The target is UPF0213 protein PMI17_01064.

Target sequence: MEQGWQLYLLQTAAGMLYTGITTDVNRRLQQHQQGRGARSLRGKGPLTLVFHCDAGDRAAASRLEYQVKQLSRAQKLRLVAQQPPCLTTWFSRND

Starting nanobody, numbered sequentially along the chain: QVQLVETGGGLVQPGGSLRLSCTASGFTRRSYEMNWVRQAPGKGLEWLSGISTVVNSIYYADSVKGRFTISRDNAKNTLYLQMNSLQPDDTAVYFCAKSNKLSLDPSLFLSLIDYWGQGTQVTVSS

Predicted starting complex, target first:
Amino acid sequence: MEQGWQLYLLQTAAGMLYTGITTDVNRRLQQHQQGRGARSLRGKGPLTLVFHCDAGDRAAASRLEYQVKQLSRAQKLRLVAQQPPCLTTWFSRND
Amino acid sequence: QVQLVETGGGLVQPGGSLRLSCTASGFTRRSYEMNWVRQAPGKGLEWLSGISTVVNSIYYADSVKGRFTISRDNAKNTLYLQMNSLQPDDTAVYFCAKSNKLSLDPSLFLSLIDYWGQGTQVTVSS
Repeated sequence: MEQGWQLYLLQTAAGMLYTGITTDVNRRLQQHQQGRGARSLRGKGPLTLVFHCDAGDRAAASRLEYQVKQLSRAQKLRLVAQQPPCLTTWFSRND
Repeated sequence: QVQLVETGGGLVQPGGSLRLSCTASGFTRRSYEMNWVRQAPGKGLEWLSGISTVVNSIYYADSVKGRFTISRDNAKNTLYLQMNSLQPDDTAVYFCAKSNKLSLDPSLFLSLIDYWGQGTQVTVSS
């Protein structure tokens, strides 16, 4: 299979939201859960993958990651609730 | 708009087998977890098995491991549960369920389910 970049959001047991990009969500989720991923996620209890989507090549995924990280918590929660198939369209509708 | 319809329930003798089917419709192209859950008479929900398309993994509860097999046919949008060596304690309503979320902690599996089917009755009796 062709591997592209995916954008994903994790939620900690306390409800904090984390945004990342990867080519392998399964491996990255395991790394985070095992404490070998992002420092901010260490010791935060069970992690839940609450959103992911295809994000294209690395440059496109990095731009989407930046855009998602600029969202408020309320906006991230709305994104998760809506489960859009495409973030470009979602950003256009949620000015 | 998402619909899950289970079929294949019925009456079987102890030691027997059944195959349940769940046909899915109205899905977005994004499907993370498909699951089987059961509820025995007068009891709570028990998660049994799941397939994740995100992590390409299959999971089983210890109570059914080795006896039940989950599978899917993406062309038919159908999830299956093959149940072997059935015993009276397996009597329950069996539900197909879908989640848009994934956790590696089994204690969260039931809480993450977004969509439920109507259920199909399985009765194991002499």

All structures and mutation effects described here are computed predictions, not measurements.

The first trial makes Y32I in the binder's CDR1, and binding is likely to be comparable. Tyrosine rests against target H52 and hydrogen-bonds to its backbone, while isoleucine keeps only the packing. New contacts elsewhere, including a hydrogen bond from binder S57 to target N26, may compensate. The starting design remains the reference, the best design so far and the one on which each trial is built.

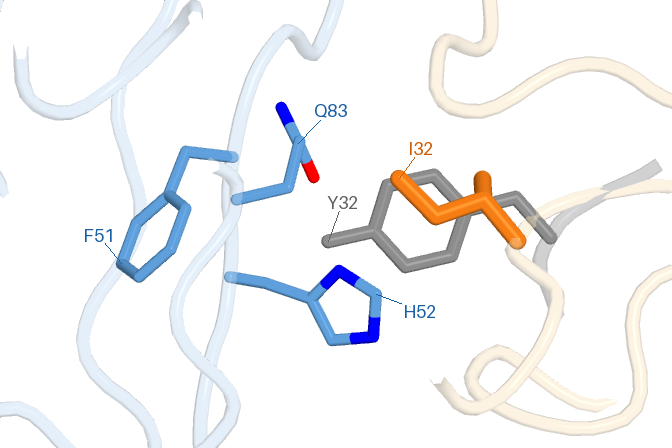
Y32I beside target F51, H52 and Q83, with the old side chain gray, the new one orange and target residues blue. Only one of the repeated predictions is pictured each time, with dashes for its possible hydrogen bonds; a bond that most other predictions lack is treated as absent in the text.

Relative to the reference, L102F in CDR3 greatly strengthens the predicted association. Both residues pair their backbone with that of target L49 and touch target L29, although phenylalanine gives up leucine's packing against L49. The broad aromatic ring may fit better against the helix that carries L29, but the contacts alone do not explain so large a gain. L102F is carried forward.

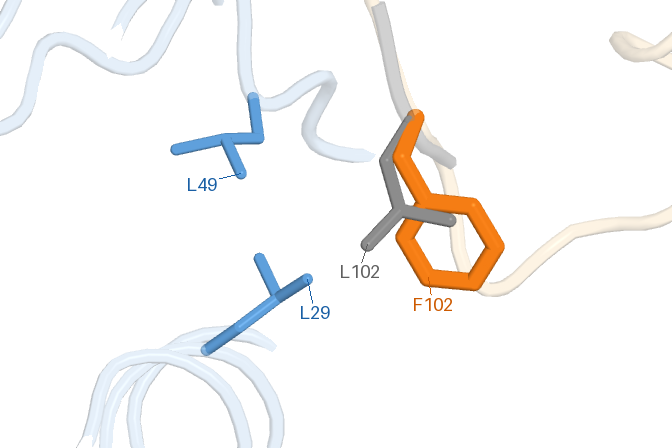
L102F beside target L29 and L49.

The variant combining R29F in CDR1 with F102L is modelled as a severely compromised binder. In the reference, binder R29 hydrogen-bonds to target Q83 and the backbone of target H52, which a phenylalanine side chain cannot do. The variant cannot be placed reliably, so its contacts are unknown. Undoing L102F could account for the loss by itself, leaving the effect of R29F unresolved. Neither mutation is kept.

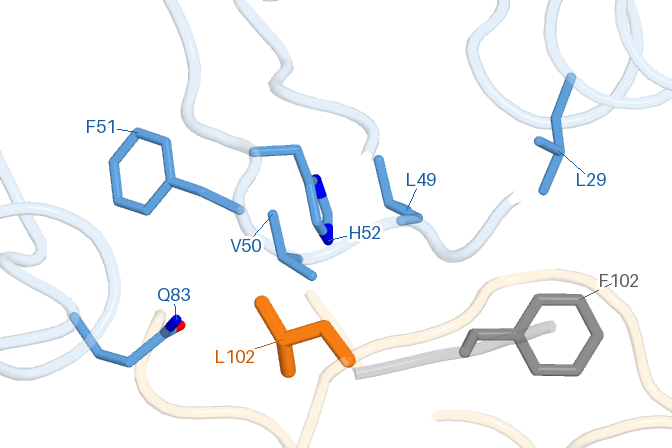
F102L with target L29, L49, V50, F51, H52 and Q83.

If V55N in CDR2 and D105H in CDR3 are made together, binding is likely to be poorer. Position 55 stays against target N26, while H105 keeps the aspartate's contact with target P46 and also reaches target Q33. Binder R29 loses its hydrogen bond to the target H52 backbone. This trial cannot separate the two mutations, and the reference stands.

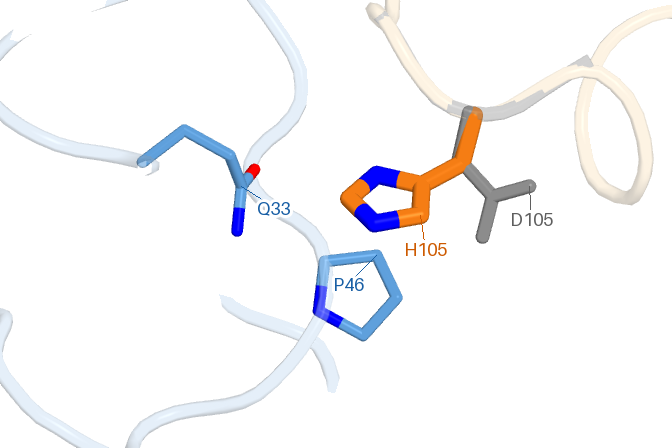
D105H beside target Q33 and P46.

Against the same reference, D105H alone also weakens the computed association. Histidine touches target P46 just as aspartate does, so the contacts offer no explanation. The mutation may have been enough to cause the previous loss, and it is discarded.

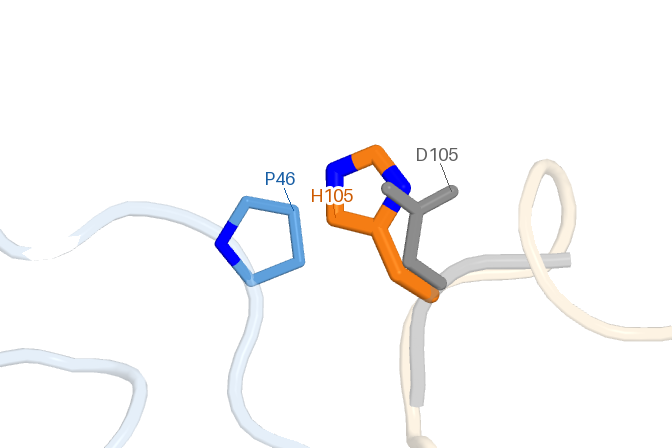
D105H beside target P46.

Variant L104K, in CDR3, is predicted to be a much poorer binder. The leucine lies along a target helix, against L29, Q30 and Q33, whereas the lysine variant has no dependable binding pose. A plausible reason is that a charged group is costly to bury where a branched hydrocarbon fits. L104 stays.

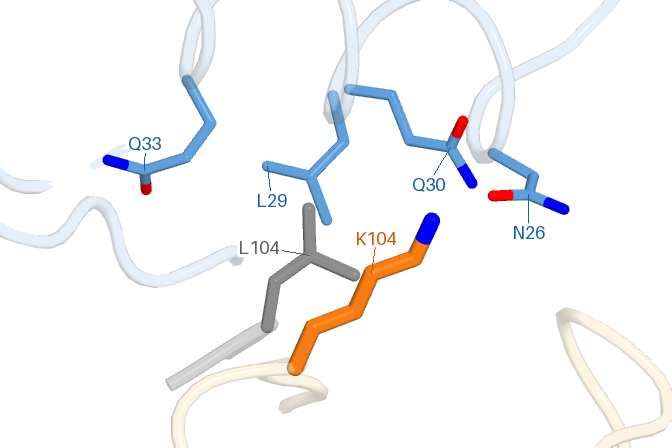
L104K laid onto the earlier design's pose, with target N26, L29, Q30 and Q33.

With V55T and the CDR3 mutation L112N, binding is likely to be far poorer. Threonine preserves valine's contact with target N26, but N112 only grazes target T48, where leucine packed. Other contacts loosen too, including that of binder L104 with target Q33. Lost hydrophobic packing at 112 is a reasonable suspect, though the trial does not isolate it. Both mutations are dropped.

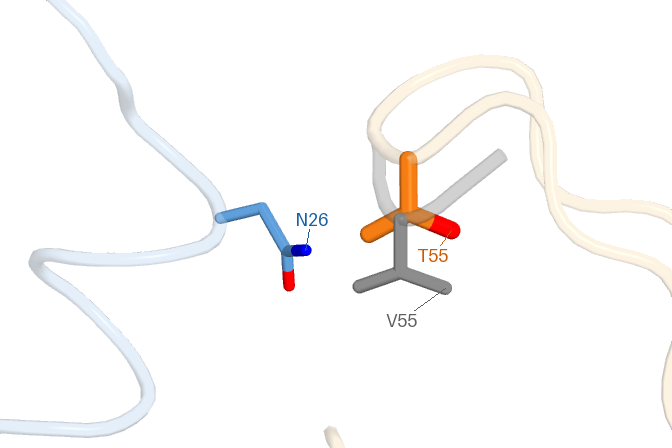
V55T beside target N26.

Compared with the reference, E33M in CDR1 together with V55N strengthens the predicted association. Neither residue at 33 holds a steady contact with the target, and N55 touches target N26 more lightly than valine did. Meanwhile CDR1 rearranges: binder R30 and Y32 replace R29 in hydrogen-bonding to the target H52 backbone, and Y32 settles against target L49. The benefit may therefore be indirect, and this trial cannot assign it to either mutation. Both enter the reference.

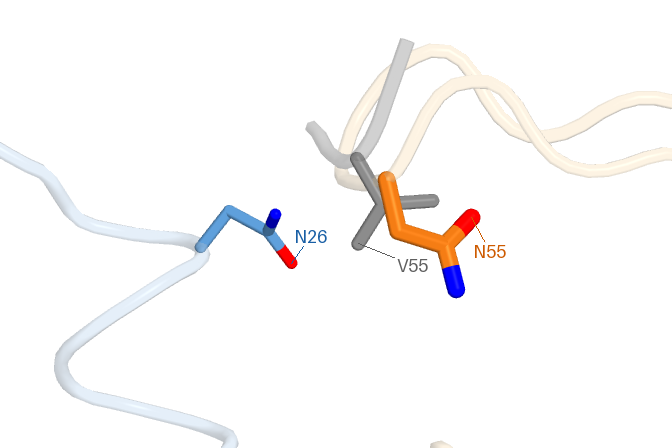
V55N beside target N26.

Variant L112I behaves as a compromised binder in the prediction. Leucine sits against target T48, and isoleucine scarcely reaches it. Since the two are equally large and similarly hydrophobic, shape seems to matter, with leucine's more distant branch point better suited to meeting this strand. L112 is retained.

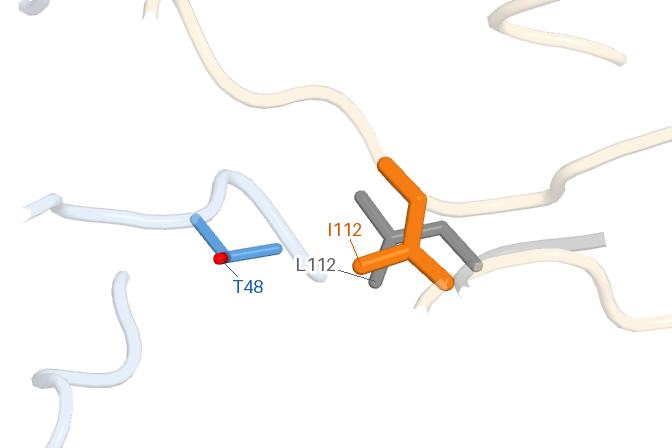
L112I beside target T48.

If R30N in CDR1 and D105Q are made, binding is likely to be better. N30 keeps arginine's hydrogen bond to the target H52 backbone, exchanges packing against that histidine for a further hydrogen bond, and both touches and hydrogen-bonds to target Q83. Q105 meets target P46 as aspartate did. A short amide, able to donate and accept hydrogen bonds, appears well suited to the polar patch at H52 and Q83, but removing the charge at binder position 105 may also contribute. Both mutations are carried forward.

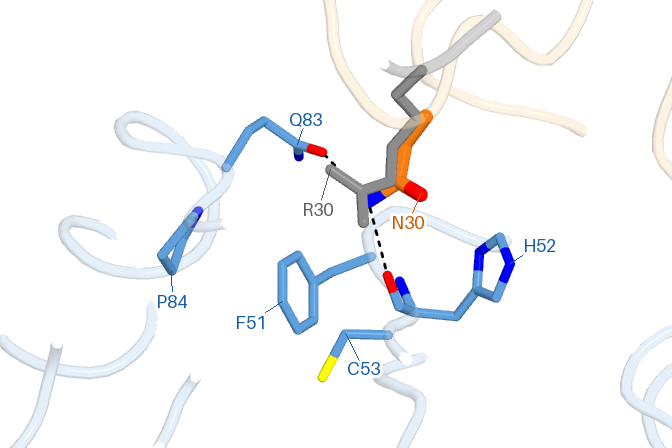
R30N with target F51, H52, C53, Q83 and P84.

Relative to this new reference, N30M weakens the modelled association. Methionine makes no lasting contact with the target, so the bonds to target H52 and Q83 disappear, and binder Y32 also loses a hydrogen bond to H52. This supports the idea that the amide helps organize a local polar network. N30 stays.

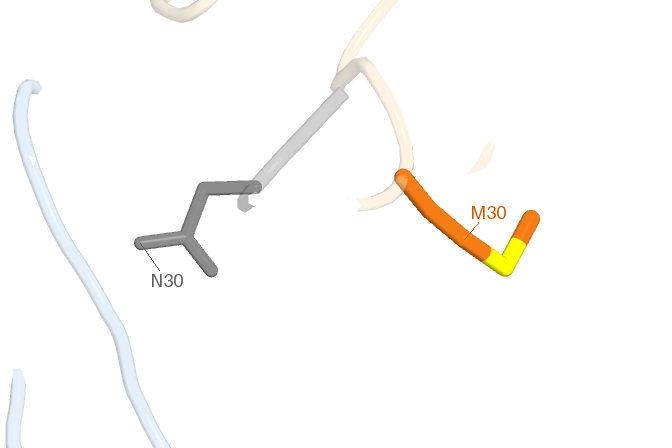
N30M, with the old binder laid onto the new pose and no target residue close enough to be drawn.

The reversion N55V is computed to give a much poorer binder. Valine restores the packing against target N26 that asparagine hardly makes, yet binder V54 loses its own contact with N26, and binder N30 and Y32 each lose a hydrogen bond to target H52. In this background asparagine is clearly favored, perhaps because it lets the neighboring residues and CDR1 sit properly. The reference keeps N55.

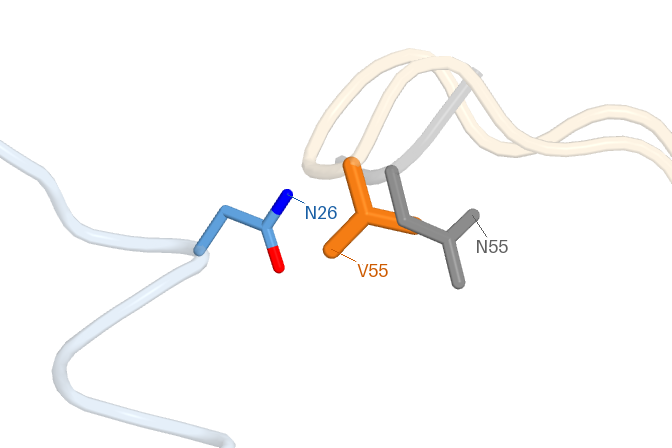
N55V beside target N26.

When N100W and S103E are made in CDR3, binding is expected to be far poorer. In the reference, N100 only brushes target L49 and V50, and S103 hydrogen-bonds to the backbone of target L47. No trustworthy pose emerges for the variant. Tryptophan may be too bulky beside the strand, or glutamate may be unable to replace the small hydroxyl donor, and the trial cannot say which. Neither is kept.

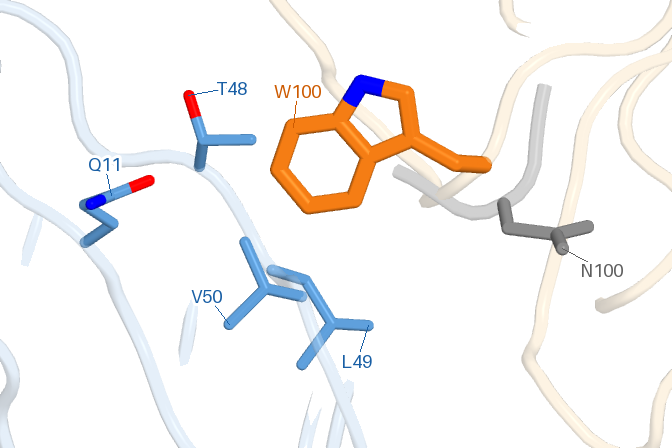
N100W laid onto the earlier design's pose, with target Q11, T48, L49 and V50.

Set against the reference, F102L alone sharply weakens the predicted association. The backbone hydrogen bond to target L49 survives, but the side chain now leans on L49 instead of target L29, and binder V54 loses its contact with L49. The preference for phenylalanine thus holds in a second background, suggesting that the ring fills the space between helix and strand better than leucine does. F102 stays.

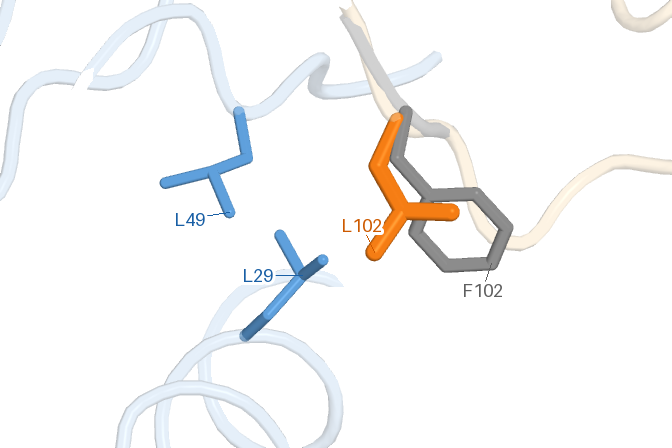
F102L beside target L29 and L49.

Variant Q105W is modelled as a heavily compromised binder. Tryptophan retains glutamine's contact with target P46 and adds one with target Q33, so lost contacts do not explain the result. Taken with D105H, it suggests that a rigid aromatic side chain sits poorly by this target loop. Q105 is retained.

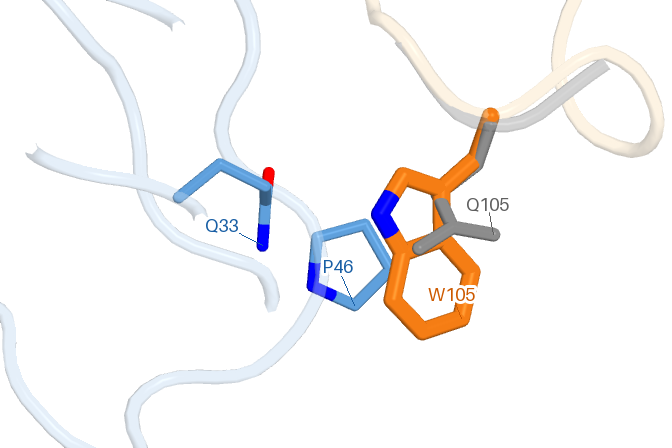
Q105W beside target Q33 and P46.

If N30T and L104M are made together, binding is likely to be much poorer. T30 no longer holds target H52 or Q83, and binder Y32 loses a hydrogen bond to H52, although binder R29 picks one up with Q83. M104 still touches target L29 and Q30 but misses Q33. Each mutation erodes a different part of the interface, so either or both may be responsible, and neither is kept.

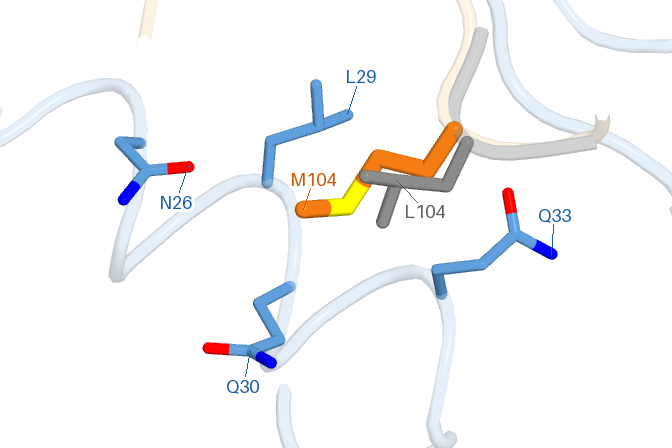
L104M with target N26, L29, Q30 and Q33.

The best design overall carries R30N, E33M, V55N, L102F and D105Q. It is predicted to bind far better than the starting nanobody, and its interface is modelled with confidence.

Final sequence: QVQLVETGGGLVQPGGSLRLSCTASGFTRNSYMMNWVRQAPGKGLEWLSGISTVNNSIYYADSVKGRFTISRDNAKNTLYLQMNSLQPDDTAVYFCAKSNKFSLQPSLFLSLIDYWGQGTQVTVSS

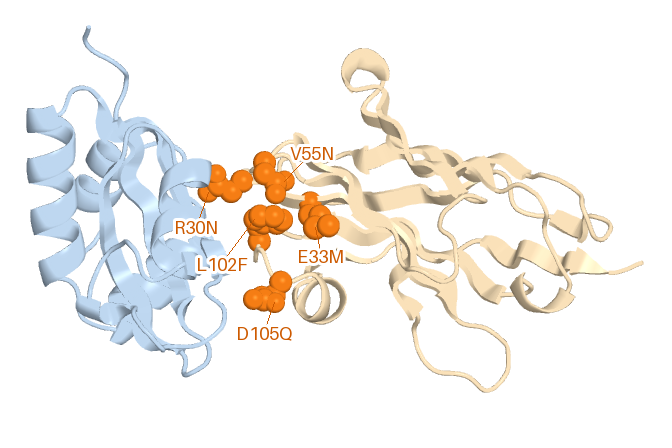
The whole final complex, with the target pale blue, the binder pale orange and the side chains that differ from the start as orange spheres.

The predictions favor a binder whose CDR3 grips both the target helix around L29 and the strand around L49. That means phenylalanine at 102 and leucine at 104 against the helix, and leucine at 112 against target T48, with hydrogen bonds from the backbone of 102 and from S103 to the target backbone at L49 and L47, respectively. In CDR1 they favor asparagine at 30, which bridges target H52 and Q83. Binder R29 and Y32 also engage H52, although isoleucine at 32 is tolerated in the starting background. Asparagine is preferred to valine at 55 despite its slight contact. Glutamine at 105, against target P46, and methionine at 33 belong to the best design, but neither has its benefit isolated.

The predictions disfavor leucine at 102, lysine at 104, isoleucine at 112, methionine at 30 and aromatic rings at 105. The pairs V55T with L112N, N100W with S103E, and N30T with L104M are also best avoided, and R29F remains unresolved. Extra local contact is an unreliable guide on this target: V55 and W105 each touch it more than the residues they replace, yet both greatly weaken predicted binding.